The target is an acetyltransferase from an unclassified Variovorax, possibly a single domain of it: MPMDYLRKIEKADFPLRVEEANDINNVVVLKAAGFVEAEMENVPSSDPAERFEVAVVRRITPLGRAALERLNRDASPTGH

The starting binder is a nanobody, numbered sequentially along its chain: QVQLQESGGGLVQPGGSLRLSCAASGSTISNDFVGWYRQAPGKQREQVATIGPDGNTIYADSVKGRFTISRDNAKNTVYLQMNSLKPEDTAVYYCNAFRPYDANFLFFSWGQGTQVTVSS

Modelled complex:
């Protein structure tokens, strides 16, 4: 879930290098939303069937931080 | 299914202004985030501006101070006011909407866009 990933990286050191495929997919969605500034890097591979991408998250935008604050404020008390 | 239609593009001289419209049909977008994007020839699509349902906005650094995103929920429409246009603003402009709090954080479908050309 893209918002769960955004919460996970909320206090990360930037720039943040992201290499796991599921995390990269979340960054793509968050970038398109304007919640992060990020760059996608294609890593060369000798196997065209196995593409390797890296995302570098530069920062969480003020819009992304506001979306996180709203998510946290609207959440039910801790319990699930 | 919601459909988004971009309009308002055209040919304008440097320093000129245009107002783009992103009109929604099929569903109300008043509780959605809506973004404007642009793609120039030979370049990747880039985020230009986004407005949330609470009125919070973000702008790309290259347009900050020149472009303004706004929302008119009565018309189910989002606007991009573009002032002080420069040749580097030349691109096809697209809008899209999304719901980040839903279980599937998915964008709606991309439209054909509206061409903006800034040339002397």
């Amino acid at each position: 879930m893209p918002m769960d990933y955004l919460r996970k990286i909320e206090k990360a050191d930037f720039p943040l290098r992201v290499e796991e495929a599921n995390d990269i997919n979340n960054v793509v969605v968050l970038k398109a939303a304007g919640f992060v500034e990020a760059e996608m890097e294609n890593v060369p591979s000798s196997d065209p069937a196995e593409r390797f991408e890296v995302a570098v998250v530069r920062r969480i935008t003020p819009l992304g931080r506001a979306a996180l604050e709203r998510l946290n404020r609207d959440a039910s008390p801790t319990g699930h | 299914q919601v459909q988004l239609q971009e309009s308002g593009g055209g040919l304008v001289q440097p320093g000129g202004s245009l107002r783009l419209s992103c009109a929604a049909s099929g569903s109300t977008i008043s509780n959605d985030f809506v973004g404007w994007y642009r793609q120039a020839p030979g370049k990747q699509r880039e985020q230009v501006a986004t407005i949330g349902p609470d009125g919070n906005t973000i702008y790309a650094d290259s347009v900050k101070g020149r472009f303004t995103i706004s929302r008119d929920n009565a018309k189910n429409t989002v606007y991009l006011q573009m002032n002080s246009l420069k040749p580097e603003d030349t691109a096809v402009y697209y809008c899209n909407a999304f719901r980040p709090y839903d279980a599937n954080f998915l964008f709606f479908s991309w439209g054909q866009g509206t061409q903006v050309t800034v040339s002397s």

All structures here are computed, and every effect comes from comparing modelled interfaces rather than from measurement.

The first candidate makes the edit F98->L in the binder's CDR3, where phenylalanine rests against the target's A33 and F35. Predicted affinity falls. Leucine reaches the same residues, so the contacts alone do not explain this, though an aromatic ring may fit better beside the target's F35.

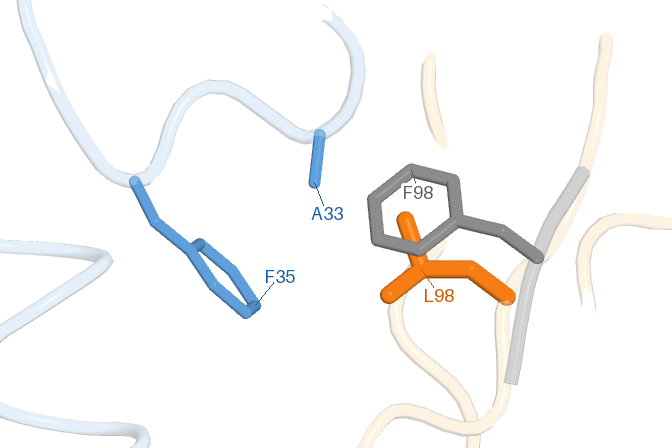
F98->L beside the target's A33 and F35, with the old side chain gray, the new one orange and target residues blue. Dashes in these pictures mark polar contacts in a single prediction; the description keeps to bonds found in a majority of the models.

The next candidate combines P53->Y, T57->S, Y101->F and D102->L. In the parent, Y101 hydrogen-bonds to the target's A67 backbone and lies against R70 and L71; P53 grazes R70, T57 grazes L63, and D102 has no steady partner. Computed binding goes down. Y53 packs against the target's R70, but F101 lacks the bonding hydroxyl and only brushes L71, while the binder's D54 loses its salt bridge to R70. These polar losses may be responsible.

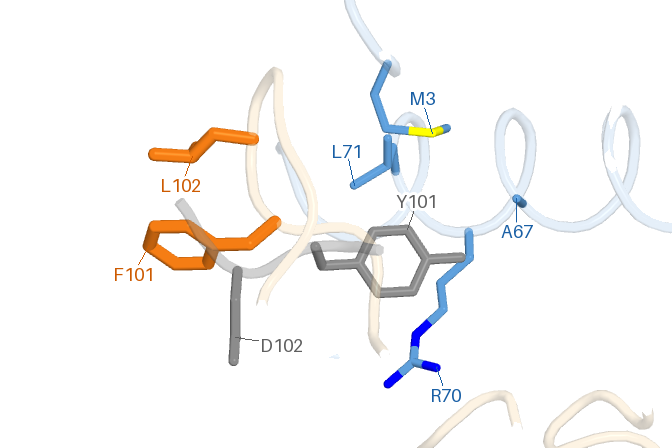
Y101->F and D102->L with the target's M3, A67, R70 and L71.

P53->Y is next joined by D54->G, A103->E and F107->Y. On the target, P53 skims R70, D54 pairs with its charge, A103 skims M1, and F107 covers A32 and A33. The predicted effect is negative. No reliable pose emerges, so removal of the salt bridge is only one possible cause.

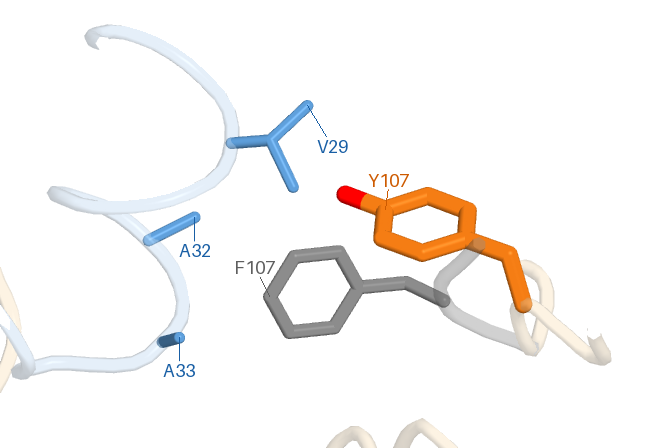
F107->Y laid onto the parent's pose, near the target's V29, A32 and A33.

Another candidate carries T50->V, D54->S, P100->S and F107->Y. Besides the same D54 and F107 contacts, this affects T50, against the target's L63, and P100, against its M3 and F35. Predicted affinity decreases sharply. The binder cannot be placed with confidence, and no edit can be singled out.

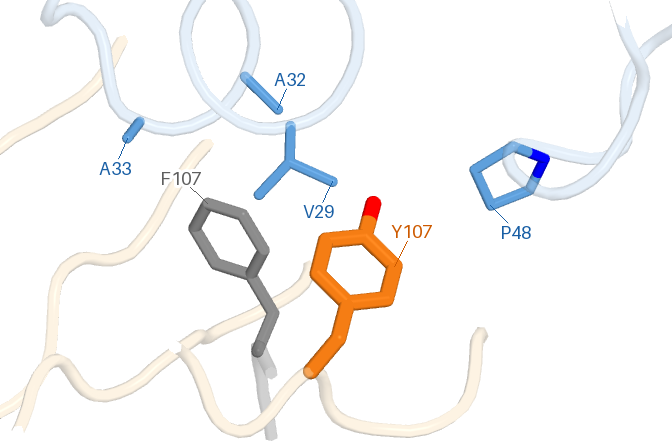
F107->Y with the target's V29, A32, A33 and P48.

Alone, F107->P replaces the ring that covers the target's A32 and A33. Computed binding is essentially unchanged, and the parent is retained. Proline settles against the target's V29 instead, suggesting that the aromatic ring is dispensable here.

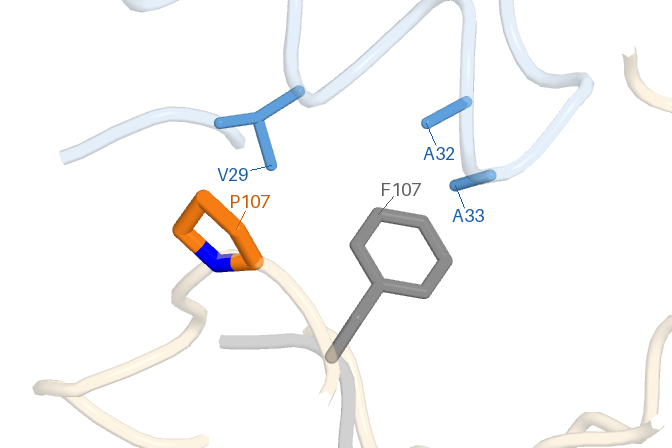
F107->P beside the target's V29, A32 and A33.

F107->E puts a charge in place of that same contact with the target's alanines. The predicted effect is again neutral, and the edit is not kept. Glutamate finds no steady partner and the binder's Y101 leaves the target's R70, but its F33, P53 and I58 gain contact with the target's A67, R70 and G34, respectively, which may compensate.

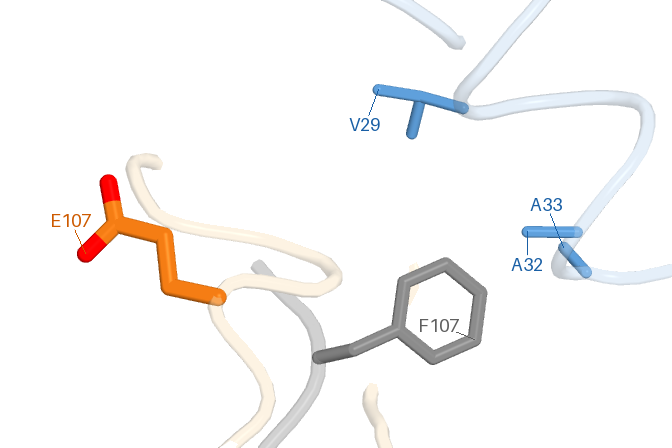
F107->E beside the target's V29, A32 and A33.

The edit A103->M lengthens a CDR3 residue that only just reaches the target's M1. Predicted affinity rises, and this candidate becomes the parent. In a shifted pose, methionine packs among the target's P2, M3, V29 and F35. The binder's F33 and P53 gain contacts, while P100, Y101 and F105 give some up. A long, flexible, nonpolar side chain probably fills a hydrophobic patch that alanine is too short to reach.

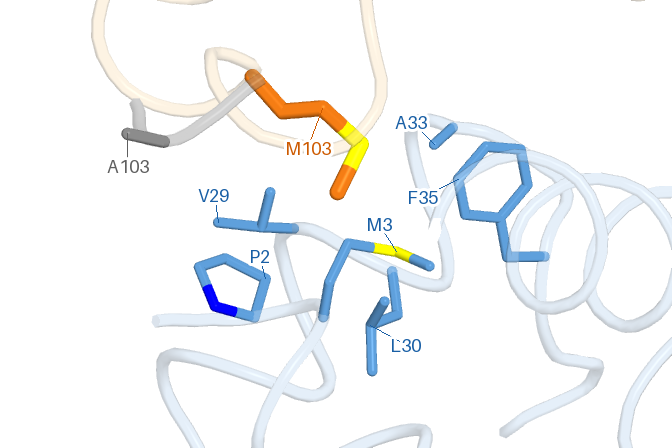
A103->M with the target's P2, M3, V29, L30, A33 and F35, the old binder laid onto the new pose.

I58->Q and F105->M follow together. I58, in CDR2, sits against the target's T61 and L63, while F105 now has no stable contact. Computed binding goes up, and both edits are carried forward. Q58 keeps those neighbours and adds the target's G34; M105 remains unengaged. The binder's T50 gains a hydrogen bond to the target's A33 backbone and its Q47 meets A32, although its D61 comes near the like-charged E37. Glutamine may suit this partly polar edge, but the edits are not tested separately.

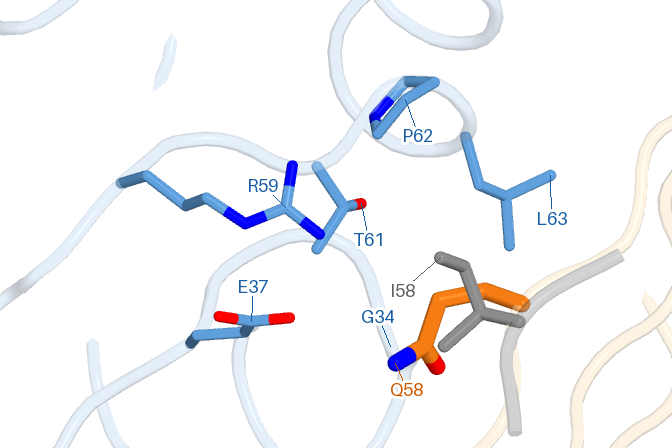
I58->Q with the target's G34, E37, R59, T61, P62 and L63.

The pair T50->H and G52->W enlarges two CDR2 residues. T50 bonds to the target's A33 backbone and packs against L63, which G52 scarcely reaches. Predicted affinity falls steeply. No dependable pose is found, plausibly because the rings crowd a close approach to the target.

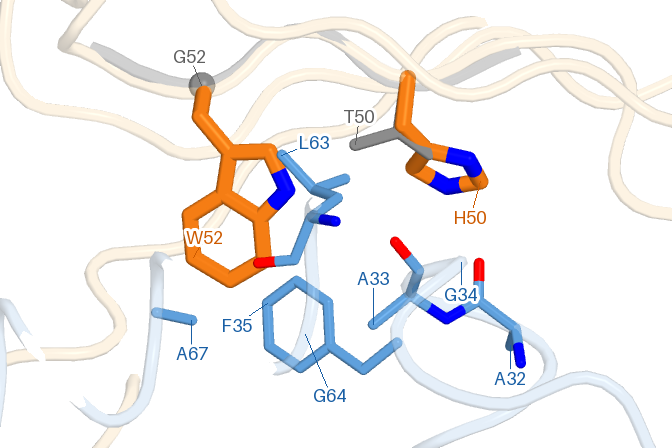
T50->H and G52->W laid onto the parent's pose, by the target's A32 to F35, L63, G64 and A67.

G52->M changes only the glycine skimming the target's L63. The predicted effect is strongly negative. Methionine does contact the target's L63 and A66, but the pose moves: the binder's D54 loses its bridge to R70, and M103 leaves V29 and F35. Bulk at position 52 seems to push the binder away from more valuable contacts.

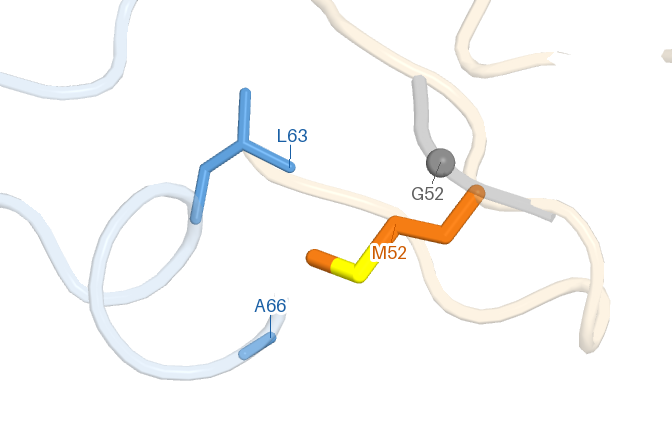
G52->M beside the target's L63 and A66.

In the next candidate, N56->D alters a residue lightly touching the target's L63 and A66, and L106->F one that lies on its A32 and A33. Predicted affinity holds about level, so the parent stays. D56 remains peripheral and F106 only brushes the target's A32, while the binder's N104 picks up P2, perhaps an even exchange.

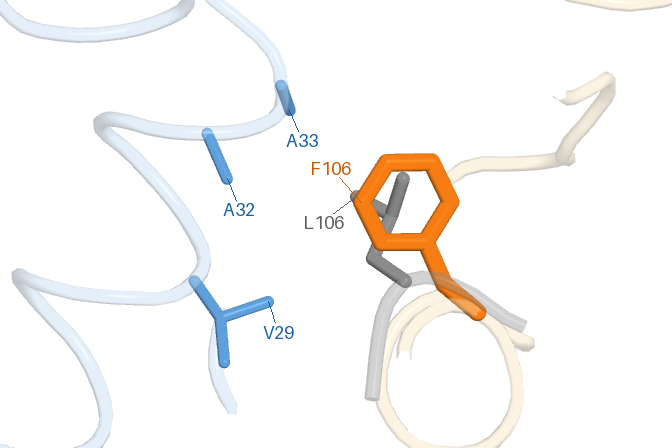
L106->F with the target's V29, A32 and A33.

N31->H, F33->R, G52->D and F98->Y are then combined. The binder's F33 packs against the target's F35, L63 and A67, and its F98 against A33 and F35; N31 grazes R70 and G52 grazes L63. Computed binding goes down a long way, leaving no trustworthy pose. Placing charges against a hydrophobic surface is a likely cost, as is filling position 52.

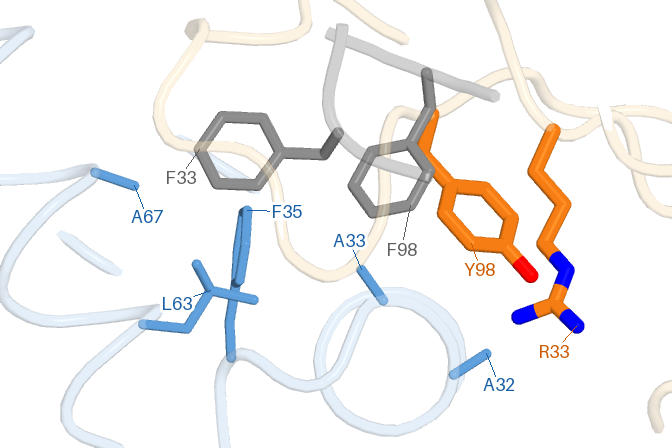
F98->Y and F33->R with the target's A32, A33, F35, L63 and A67.

F33->Y, T57->A, F98->L and P100->I come next. The two phenylalanines flank the target's F35, while P100 touches its M3 and T57 just reaches its L63. Predicted affinity decreases greatly. Y33 keeps the old contacts, and I100 reaches the target's F35 as L98 loses it. The pose shifts, breaking the binder's T50 hydrogen bond and its Q58 contact with G34. F98->L, unfavorable alone, may contribute.

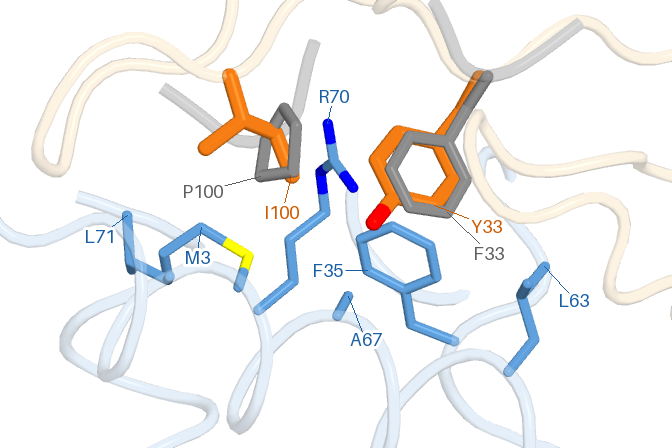
F33->Y and P100->I with the target's M3, F35, L63, A67, R70 and L71.

Q58->G removes a side chain spanning the target's G34, T61 and L63, while L106->M changes one on its A32 and A33. The predicted effect is negative. Glycine hardly reaches the target's L63, and methionine keeps only A32. The lost packing at position 58 is the likelier cause, though it is not isolated.

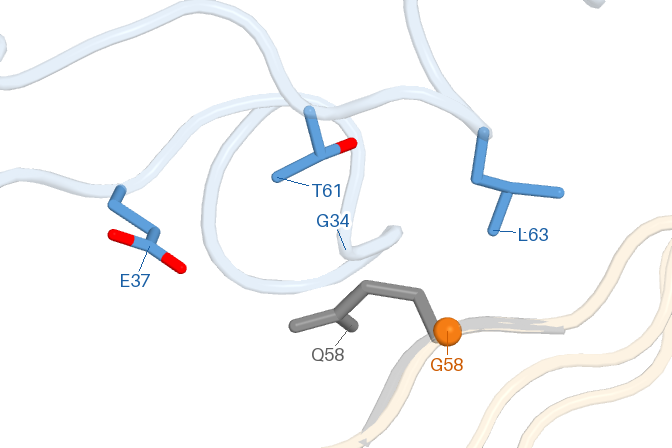
Q58->G with the target's G34, E37, T61 and L63.

The following candidate has N31->S, F33->Y, T50->Y and F107->Y. On the target, N31 skims R70, F33 lies against F35, L63 and A67, T50 bonds to the A33 backbone, and F107 touches V29. Predicted affinity falls far below the parent's. Y50 bonds to the target's A32 backbone and packs broadly, but the pose moves, the binder's Q58 leaves G34 and L63, and Y107 disengages. The large ring at position 50 may displace its neighbours.

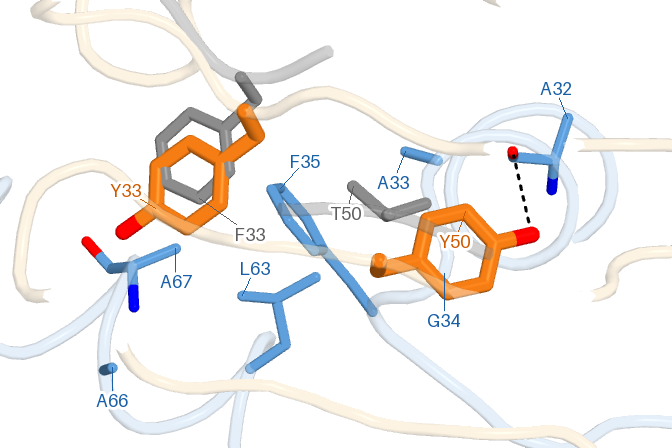
F33->Y and T50->Y with the target's A32 to F35, L63, A66 and A67.

F33->Y now accompanies Y101->H, D102->N and N104->G. The binder's F33 sits against the target's F35, L63 and A67, Y101 only grazes M1 and L71, and D102 and N104 lack steady partners. Predicted affinity increases, and all four edits pass into the new parent. Y33 retains its packing and the other edited residues touch little or nothing. The binder's M103 adds the target's L30 and its F107 adds V28, although F98 leaves F35. CDR3 may be seated better, but no single edit can take the credit.

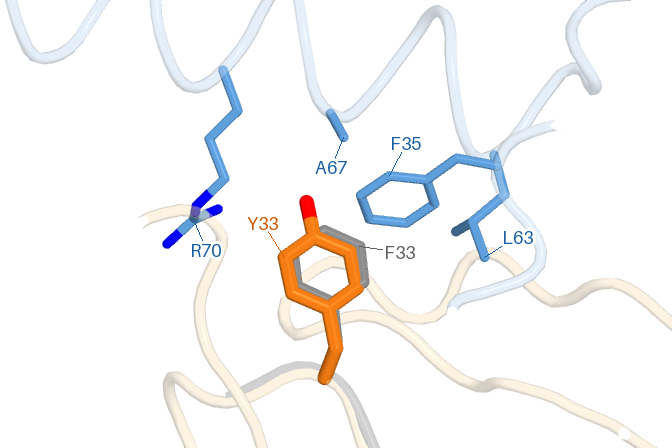
F33->Y with the target's F35, L63, A67 and R70.

T50->N replaces the threonine that bonds to the target's A33 backbone and packs against A33 and L63. Computed binding goes down. Asparagine bonds to the backbone of both A32 and A33, and the binder's Q58 gains a bond to E37. Yet position 50 leaves the target's L63, and the binder's M103 loses M3, V29 and L30. The added hydrogen bonds apparently do not repay the lost hydrophobic packing.

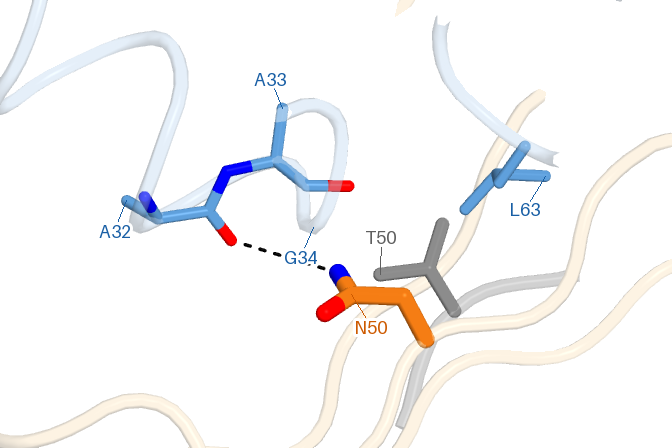
T50->N with the target's A32, A33, G34 and L63.

T50->A, D54->L, P100->V and F107->L are applied together. On the target, T50 engages A33 and L63, D54 pairs with R70, P100 meets M3 and L71, and F107 covers V28, V29 and A32. The predicted effect is large and negative. In a displaced pose, V100 still packs, but A50 barely makes contact and L54 and L107 make no steady one. The binder's Q47 and Q58 form new hydrogen bonds, which seemingly cannot replace the lost anchors.

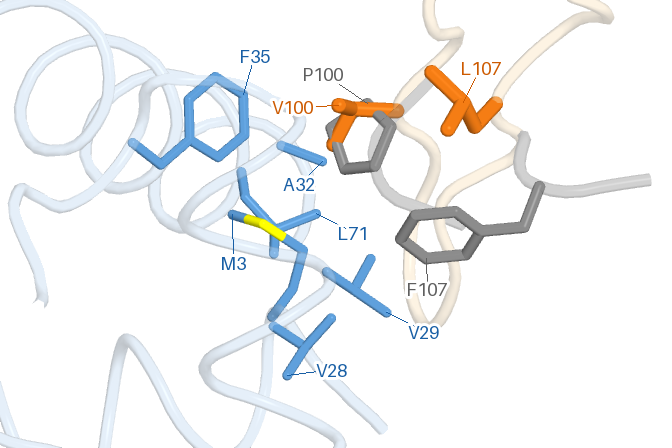
P100->V and F107->L with the target's M3, V28, V29, A32, F35 and L71.

T50->I, G52->R, D54->S and N56->D all alter CDR2. T50 bonds to the target's A33 and D54 to its R70, while G52 and N56 lightly touch its L63. Predicted affinity decreases markedly, and no convincing pose forms. Losing both polar anchors while crowding position 52 could account for this.

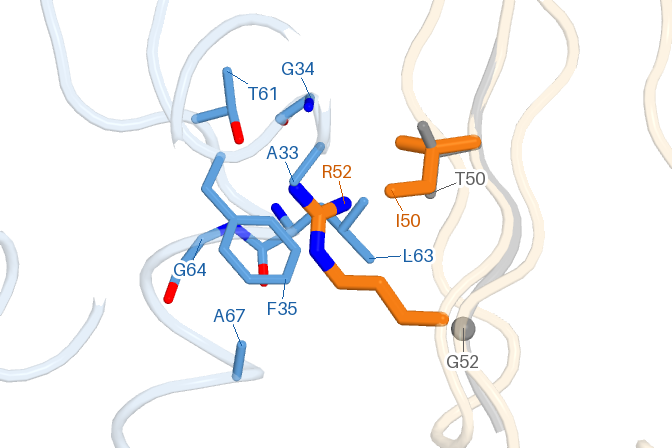
T50->I and G52->R laid onto the parent's pose, by the target's A33 to F35, T61, L63, G64 and A67.

The best design carries F33->Y, I58->Q, Y101->H, D102->N, A103->M, N104->G and F105->M. Its interface is modelled with confidence, and its predicted affinity is far above that of the starting nanobody.

Its sequence is: QVQLQESGGGLVQPGGSLRLSCAASGSTISNDYVGWYRQAPGKQREQVATIGPDGNTQYADSVKGRFTISRDNAKNTVYLQMNSLKPEDTAVYYCNAFRPHNMGMLFFSWGQGTQVTVSS

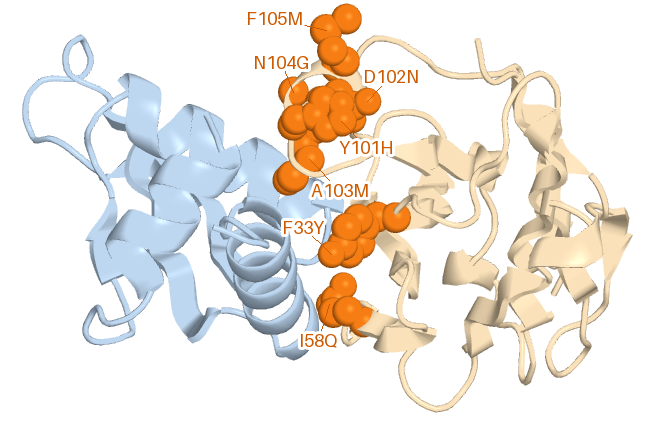
The final complex, with the target pale blue, the binder pale orange and side chains that differ from the start as orange spheres.

Against this target, the predictions favor a binder that covers the hydrophobic surface around F35 and holds it with a few polar anchors. The clearest gain is a long nonpolar side chain at binder position 103, methionine here, reaching the target's M3, V29, L30 and F35. Aromatic residues are favored at binder position 33, against the target's F35, L63 and A67, and at 98, where phenylalanine outperforms leucine. The binder's framework Y37 supplies a hydrogen bond to the target's A32 backbone.

In CDR2, the predictions favor threonine at 50, which combines a backbone bond with packing on the target's L63, and glycine at 52. They also support glutamine at 58 and an aspartate at 54 facing the target's R70, though neither is tested alone. Binder position 107 appears tolerant, at least in the starting design. The changes to avoid are bulk at 50 or 52, probably charge against the hydrophobic patch, and any new contact that draws M103 out of that patch or separates D54 from the target's R70.